The target is a PRC-barrel domain protein from Phyllobacteriaceae.

Target sequence: MLKLKHSAFLAAALASSTAFAQGAWTKLEDNVQVPAIGATVDQVEDLDVHNASGTKIGEVDDVLGTDASTPSALVVEFEQGGAYPKEEIVVPLDQFTWENNRLTLNVDAEGVSAMEIWND

Starting binder, a nanobody numbered straight along its chain: QVQLVESGGGLVQAGGSLRLSCAVSGRTFSPSAMGWFRQAPGKEREFVATIGWSFGLSLYADSVKGRFTISRDTAKNMVFLQMNSLKIEDTALYYCAVILVIPLGGTPRPEDVDYWGQGTQVTVSS

Predicted starting complex, target first:
């Protein structure tokens, strides 16, 4: 892959690349806008997360951006006892839809288990 | 059947103002967002503004920020677009839009819209 070829020269720094992903996120302030829902960060935090069948599977704990004003991901805490991870997970915004006052996660538990763990 | 009826278009001089209205009828439902798109001759339909139905937060295209204001009346299923400081490049057919399912990653696109109005013409003259 093209990125792997460039990463091959950066591969001398192989051991450190995973820490880079965690340092890319900023917790957004409560008054920042989440335009897709038409809501502020404060309103999006604590929203319930549902699966495609409409079952509640967790809730939003935080909204993250790649800068201070641009929402890019949600931190989700899943209900325990199901198939989802016990850790808080960084889930990209494009994995969600908003419909009928409900936030739906469109990826299954296997897909979520491959996503970044949120360590505050 | 769902119908969207726009009104308030017309001819206005640059620097002037217009207020568009859109009413939804024919079905009882709760949209996730309503908004406005526009299409100038020879161009693709483009996003202008949306307002979230549950929380009321507005999103604007960069080209209209500070000049246009979207608002809603959820009890009447209406959305409004106040257009101030109009420019010649605002000339377009303006479409009311209803969005039932909002994908969260990005700005609303025409393909995200579930119902369109027939459009109301806004013409800005010099």
């Amino acid at each position: 892959m093209l990125k792997l070829k460039h990463s091959a020269f950066l591969a001398a720094a192989l051991a450190s690349s995973t820490a880079f992903a965690q340092g890319a996120w900023t917790k957004l302030e409560d008054n920042v806008q989440v335009p897709a829902i038409g809501a502020t960060v404060d309103q999006v935090e604590d929203l319930d997360v549902h699966n495609a069948s409409g079952t509640k599977i967790g809730e939003v704990d935080d909204v993250l951006g790649t800068d201070a004003s641009t929402p890019s991901a949600l931190v989700v805490e899943f209900e325990q006892g199901g198939a989802y991870p016990k850790e808080e997970i960084v889930v990209p915004l494009d994995q969600f839809t908003w419909e009928n006052n409900r936030l739906t996660l469109n990826v299954d538990a296997e897909g979520v288990s491959a996503m970044e763990i949120w360590n505050d | 059947q769902v119908q969207l009826v726009e009104s308030g278009g017309g001819l206005v001089q640059a620097g002037g103002s217009l207020r568009l209205s859109c009413a939804v009828s024919g079905r009882t439902f709760s949209p996730s967002a309503m908004g406005w798109f526009r299409q100038a001759p020879g161009k693709e339909r483009e996003f202008v503004a949306t307002i979230g139905w549950s929380f009321g937060l507005s999103l604007y295209a960069d080209s209209v920020k500070g000049r246009f204001t979207i608002s809603r009346d959820t009890a009447k299923n209406m959305v409004f677009l106040q257009m101030n400081s109009l420019k010649i490049e605002d000339t377009a057919l303006y479409y009311c839009a209803v969005i039932l399912v909002i994908p969260l990653g990005g700005t609303p696109r025409p393909e995200d819209v579930d119902y369109w109005g027939q459009g109301t013409q806004v013409t800005v003259s010099s």

Every structure and every binding effect described here is a computed prediction; nothing has been measured.

What happens if a rigid proline in the third binding loop (CDR3) gives way to a small polar residue? The first step is P103S, with the starting design as the baseline. Pro103 only grazes the target's Ala36, Phe96 and Thr97. Predicted binding is stronger, and the replacement is carried forward. Ser103 keeps those light contacts and comes near the target's Asp94 as well. Nearby, the binder's Ile102 now reaches the target's Ile37, while the binder's Phe55 lets go of it. A small polar side chain probably suits the neighborhood of Asp94 and Thr97, though such light contacts explain the gain only in part.

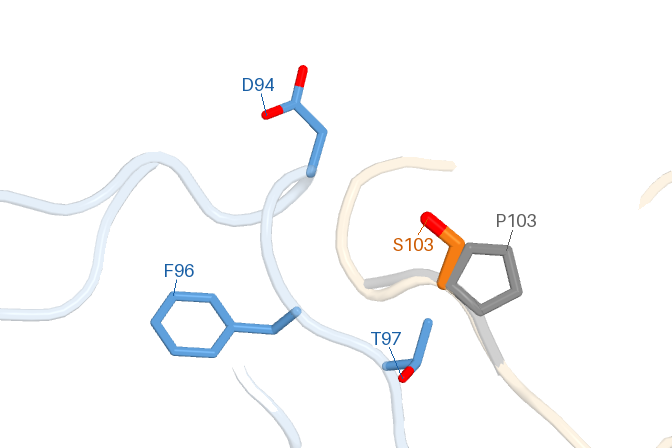
Close-up of P103S, with the old side chain in gray, the new one in orange and the target's Asp94, Phe96 and Thr97 in blue. Only one of the repeated predictions is pictured each time, with dashes for its possible hydrogen bonds; the text follows the consensus of the predictions, so the two can differ.

Can two positions take more bulk at once? This step pairs F29Y in CDR1 with G52I in CDR2. Phe29 has no steady contact with the target, and Gly52 lies lightly against the target's Ile37 and Gly38. The pair is predicted to be highly damaging, so the baseline stays as it was. The model does not settle on a reliable placement for this variant, so there are no new contacts to interpret. Ile52 may be too large for a spot that glycine fills, but the two replacements are not separated.

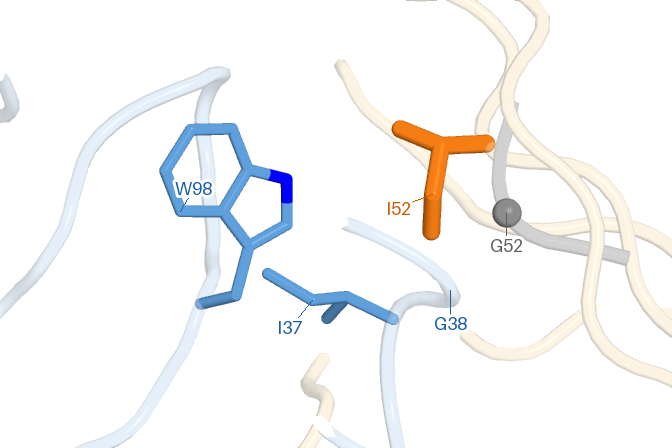
Close-up of G52I, with the target's Ile37, Gly38 and Trp98.

How much does a greasy side chain at position 57 of CDR2 matter? In L57G it disappears altogether. Leu57 lies against the target's Gln33, Gly38, Ala39 and Thr40, and its backbone hydrogen-bonds with the backbone of Gly38. Without that side chain, the design is a far better predicted binder, and Gly57 joins the baseline. The backbone hydrogen bond remains, while the side-chain contacts are gone. Contacts alone would not foretell this result; perhaps leucine is too bulky for its place against the target.

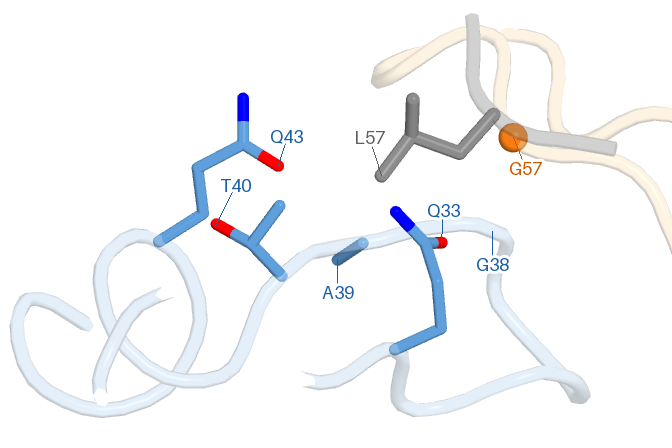
Close-up of L57G, with the target's Gln33, Gly38, Ala39, Thr40 and Gln43.

Does a negative charge make itself felt at position 106 of CDR3? The replacement is G106D, and Gly106 has only a faint contact with the target's Ala36. Predicted binding is essentially unchanged, and the baseline keeps its glycine. Asp106 has the same faint contact, so the charge probably sits too far from the target to matter much.

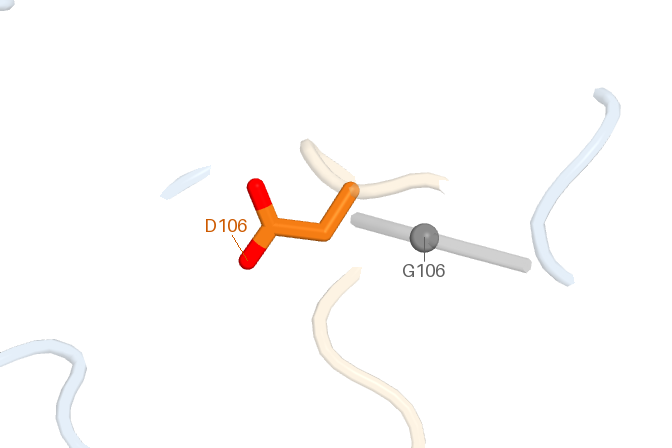
Close-up of G106D, where no target residue is close enough to be drawn.

Which serves better at position 54 of CDR2, a small hydrogen-bonding residue or a broad aromatic one? S54Y poses the question, accompanied by P108V in CDR3. Ser54 hydrogen-bonds to the target's Asn101, whereas Pro108 has no steady contact with the target. Together the replacements are predicted to be advantageous, and both are kept. Tyr54 lies against the target's Trp98 and Asn101, and Val108 still touches nothing steadily. The binder's Phe55 regains the target's Ile37, and its Gly105 gains a backbone hydrogen bond with Leu93. An aromatic ring is a natural partner for Trp98, but the pair shares the credit.

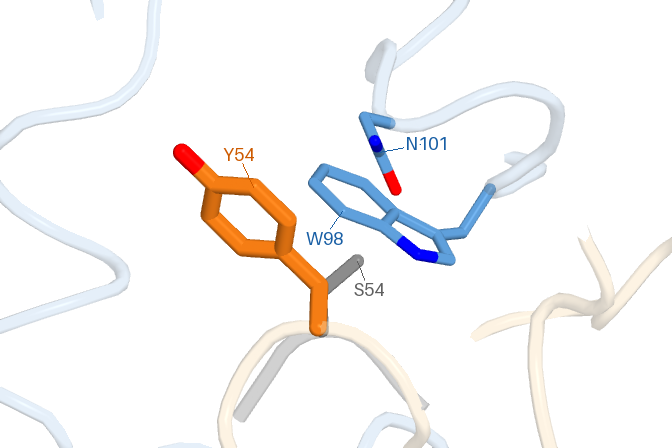
Close-up of S54Y, with the target's Trp98 and Asn101.

If an aromatic residue can sit at 54, can one also sit at 57? G57Y tries it where the baseline has only a backbone hydrogen bond with the target's Gly38. The predicted effect is strongly deleterious, and Gly57 stays. Tyr57 preserves that hydrogen bond and adds contacts with Gln33, Gly38 and Ala39, yet Phe55 loses Ile37. More contact does not mean better predicted binding here; the large side chain is likely a poor fit.

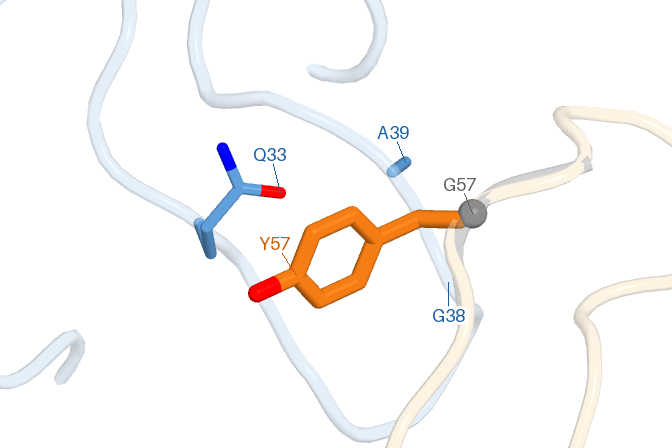
Close-up of G57Y, with the old binder laid onto the new pose and the target's Gln33, Gly38 and Ala39.

What do a smaller residue at 59 and a larger one at 105 do together? The step is L59S in CDR2 with G105H in CDR3. Leu59 rests against the target's Pro35, and Gly105 shares a backbone hydrogen bond with Leu93. Predicted binding is reduced, leaving the baseline in place. Ser59 merely brushes Pro35, while His105 lies against Leu93 and Asp94 without the backbone hydrogen bond. Serine is probably too small and polar to replace leucine beside Pro35, but histidine may share the blame.

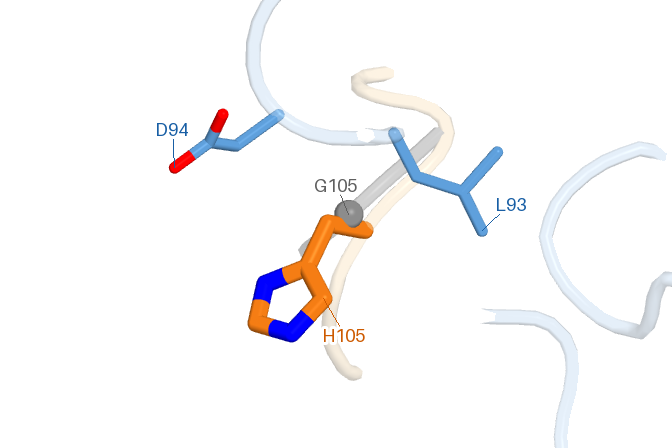
Close-up of G105H, with the target's Leu93 and Asp94.

Can tyrosine stand in for leucine deep in the CDR3 contact? L104Y comes with L100I. Leu104 lies against the target's Ile37, Leu93, Phe96, Thr97 and Leu103, with a backbone hydrogen bond to Phe96; Leu100 only skims Trp98 and Glu99. This variant is a far poorer predicted binder, and neither replacement is kept. Tyr104 has just light contacts with Ala36, Leu93, Asp94 and Phe96, and its backbone hydrogen bond is gone. Ile100 sits more firmly against Glu99. The bulkier, more polar tyrosine probably fits this greasy patch badly, though the step does not isolate it.

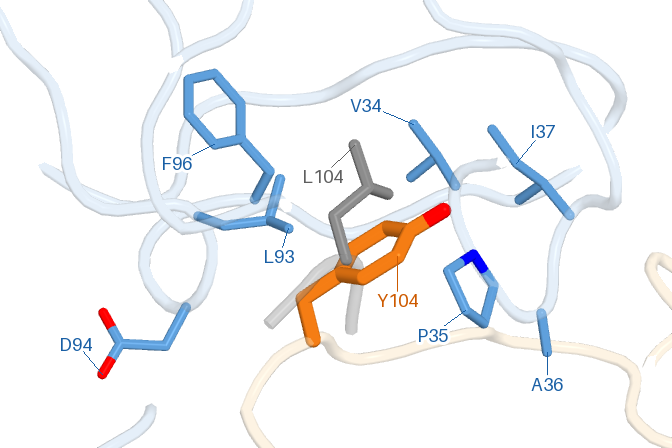
Close-up of L104Y, with the old binder laid onto the new pose and the target's Val34, Pro35, Ala36, Ile37, Leu93, Asp94 and Phe96.

What if a charge arrives at position 102 of CDR3 while the ring at 54 is removed? The replacements are Y54I and I102R. Tyr54 touches the target's Trp98 and Asn101. Ile102 lies against Ala36, Ile37 and Trp98, and hydrogen-bonds through its backbone with Trp98. Weaker predicted binding is the answer, so the baseline holds. Ile54 keeps only Asn101; Arg102 keeps Ala36 and the backbone hydrogen bond. A charged side chain likely suits these nonpolar neighbors poorly, but Y54I is a possible contributor too.

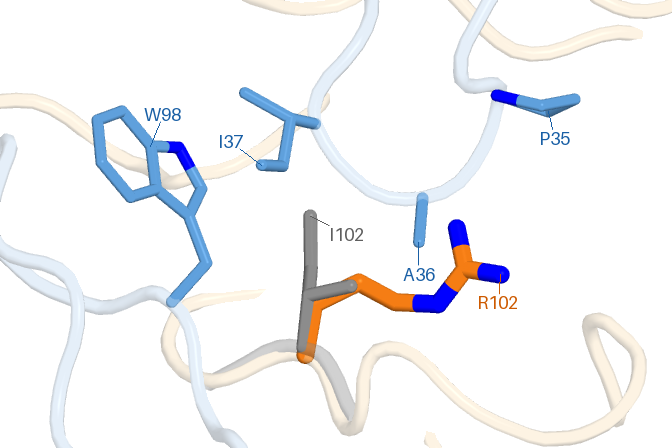
Close-up of I102R, with the target's Pro35, Ala36, Ile37 and Trp98.

Could a polar residue do the work of Phe55 in CDR2? F55N is joined by L100F in CDR3. Phe55 lies against the target's Ile37, Ala39, Gln43 and Trp98, while Leu100 lightly meets Trp98 and Glu99. The two are predicted to be severely damaging, and the baseline does not move. Asn55 hydrogen-bonds to the backbone of Gly38 and touches Gly38 and Ala39, but no longer reaches Ile37, Gln43 or Trp98. Phe100 repeats the light contacts of Leu100. Losing a large greasy side chain at 55 is the likelier cause, by inference.

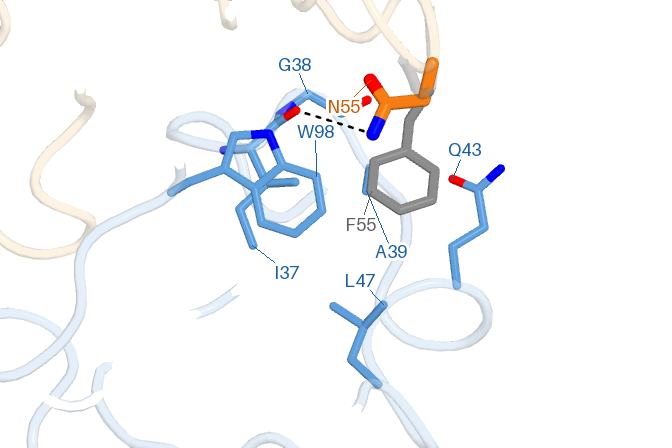
Close-up of F55N, with the target's Ile37, Gly38, Ala39, Gln43, Leu47 and Trp98.

Does position 54 need a ring at all? Y54I now comes alone, replacing the tyrosine that touches the target's Trp98 and Asn101. It is predicted to be neutral, and the baseline keeps Tyr54. Ile54 meets the same two residues, though Phe55 loses Ile37. Greasy bulk may be enough here. The result also points to I102R as the main source of the earlier loss, when the two came together.

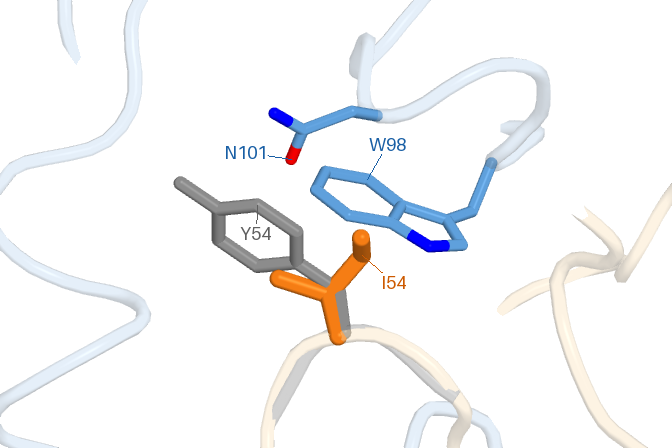
Close-up of Y54I, with the target's Trp98 and Asn101.

Then does tyrosine's hydroxyl matter? Y54F removes it, alongside L100I. Tyr54 again starts against the target's Trp98 and Asn101, and Leu100 starts with light contact to Trp98 and Glu99. The pair is predicted to be tolerated, with no real change, and the baseline remains. Phe54 holds both of its partners, and Ile100 rests against Glu99. The hydroxyl seems to matter little, unless the two effects offset each other.

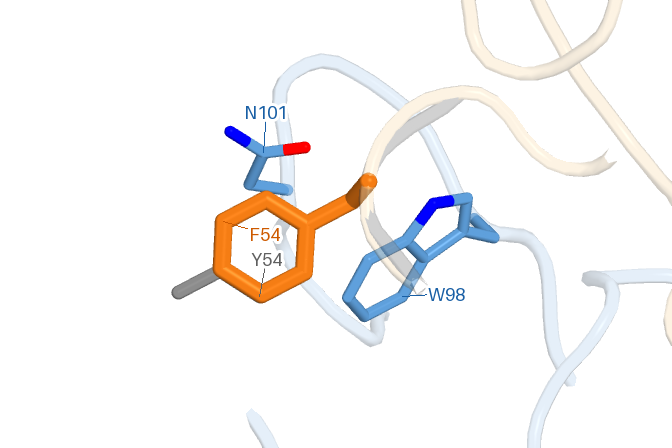
Close-up of Y54F, with the target's Trp98 and Asn101.

Would a modest polar side chain at 57 fare differently from a large aromatic one? G57N tests this against Gly57, whose one link is the backbone hydrogen bond with the target's Gly38. Predicted binding is weaker, though the drop is smaller than with tyrosine, and glycine stays. Asn57 keeps the hydrogen bond and adds contact with Gly38 and Ala39, while Phe55 again loses Ile37. Side-chain size probably works against binding at this spot.

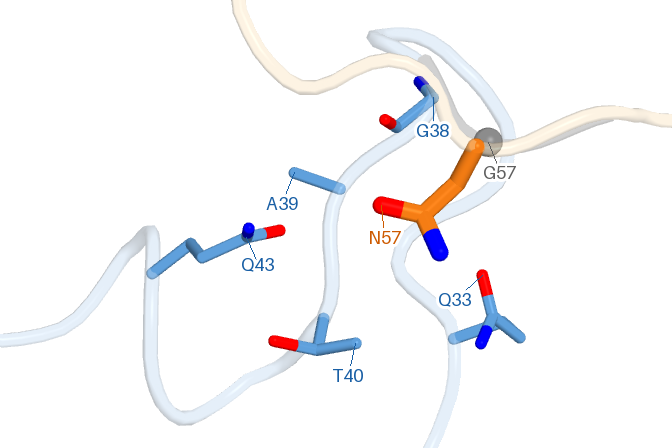
Close-up of G57N, with the target's Gln33, Gly38, Ala39, Thr40 and Gln43.

Can a flexible greasy chain replace the ring at 55? F55M arrives with V101K in CDR3. Phe55 has the target's Ile37, Ala39, Gln43 and Trp98; Val101 has Thr97 and Glu99. The combination is a much poorer predicted binder, and the baseline stands. Met55 trades Ile37 for Leu47 and keeps the rest, Lys101 holds both of its partners, and Gly105 loses its backbone hydrogen bond with Leu93. Methionine lacks phenylalanine's flat ring, which may matter beside Trp98, but lysine could be responsible instead.

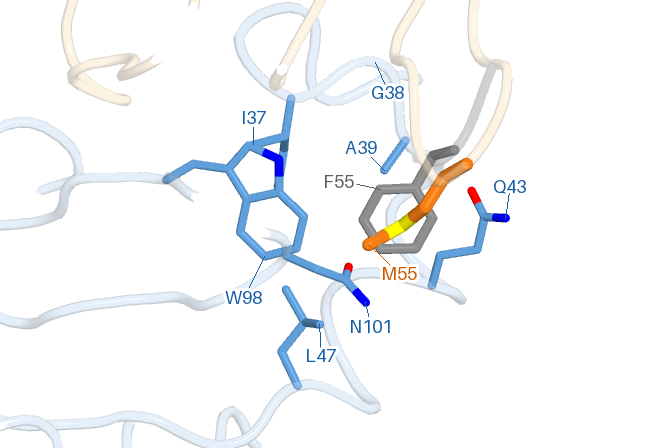
Close-up of F55M, with the target's Ile37, Gly38, Ala39, Gln43, Leu47, Trp98 and Asn101.

What follows if serine returns to 54 and its neighbor at 56 grows? The step is Y54S with G56V, both in CDR2. Tyr54 touches the target's Trp98 and Asn101, and Gly56 only grazes Gly38. Predicted binding is far weaker, so neither is adopted. Ser54 recovers a hydrogen bond to Asn101 but gives up Trp98, Val56 still just grazes Gly38, and Ile102 loses Trp98. The lost bulk at 54 probably hurts, while the share due to Val56 is unknown.

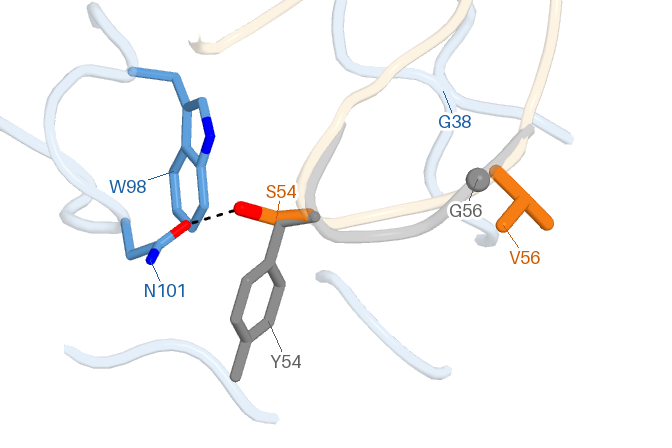
Close-up of Y54S and G56V, with the target's Gly38, Trp98 and Asn101.

And if the greasy residue at 55 is branched and compact? F55I is again paired with V101K. The old residues are the same: Phe55 against the target's Ile37, Ala39, Gln43 and Trp98, and Val101 against Thr97 and Glu99. The pair is predicted to be deleterious, though less so than methionine with the same lysine, and the baseline is kept. Ile55 holds Ile37, Ala39 and Trp98 and swaps Gln43 for Leu47; Lys101 keeps its partners. Tyr54 and Ile102 both lose Trp98. Isoleucine also lacks the aromatic ring, but lysine's part remains unresolved.

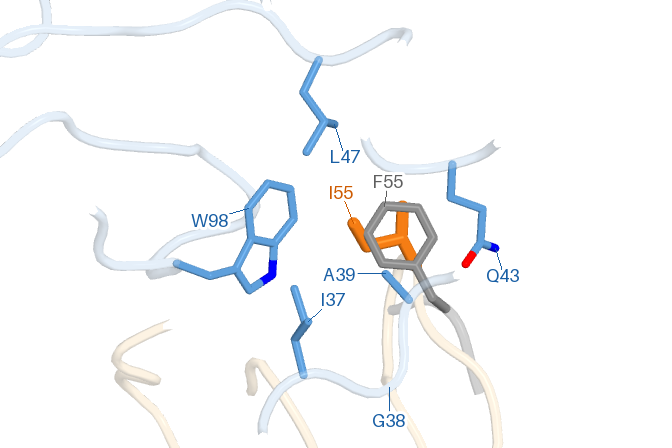
Close-up of F55I, with the target's Ile37, Gly38, Ala39, Gln43, Leu47 and Trp98.

The best design overall therefore carries P103S, L57G, S54Y and P108V, and its predicted binding is far stronger than that of the starting nanobody: QVQLVESGGGLVQAGGSLRLSCAVSGRTFSPSAMGWFRQAPGKEREFVATIGWYFGGSLYADSVKGRFTISRDTAKNMVFLQMNSLKIEDTALYYCAVILVISLGGTVRPEDVDYWGQGTQVTVSS

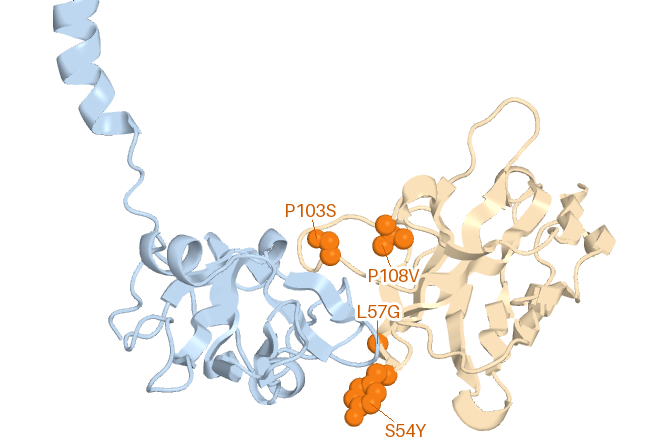
The whole final complex, with the target in pale blue, the binder in pale orange and the side chains that differ from the start as orange spheres.

So what does this target want from a binder? The predictions favor a greasy surface laid against Ile37, Phe96 and Trp98, with backbone hydrogen bonds alongside. Phe55 and Leu104 look central: every variant that replaces either one is predicted to be worse, though always in company with another replacement. Ile102 should stay nonpolar, since arginine there appears costly. Position 54 favors greasy bulk against Trp98, and tyrosine, phenylalanine and isoleucine appear to serve about equally well.

Position 57 gives the clearest lesson. Glycine is favored over leucine, asparagine and tyrosine, each compared singly, even though all of them make more contact. Ser103 is favored over proline. Leu59, Gly105, Gly52 and Val101 are best left alone, with less certainty, because their replacements were only tried in pairs. Position 106 tolerates a charge, and position 100 seems to accept isoleucine. What the predictions advise against is polar or charged groups in the greasy patch, bulk at 57, and judging a replacement by how much it touches.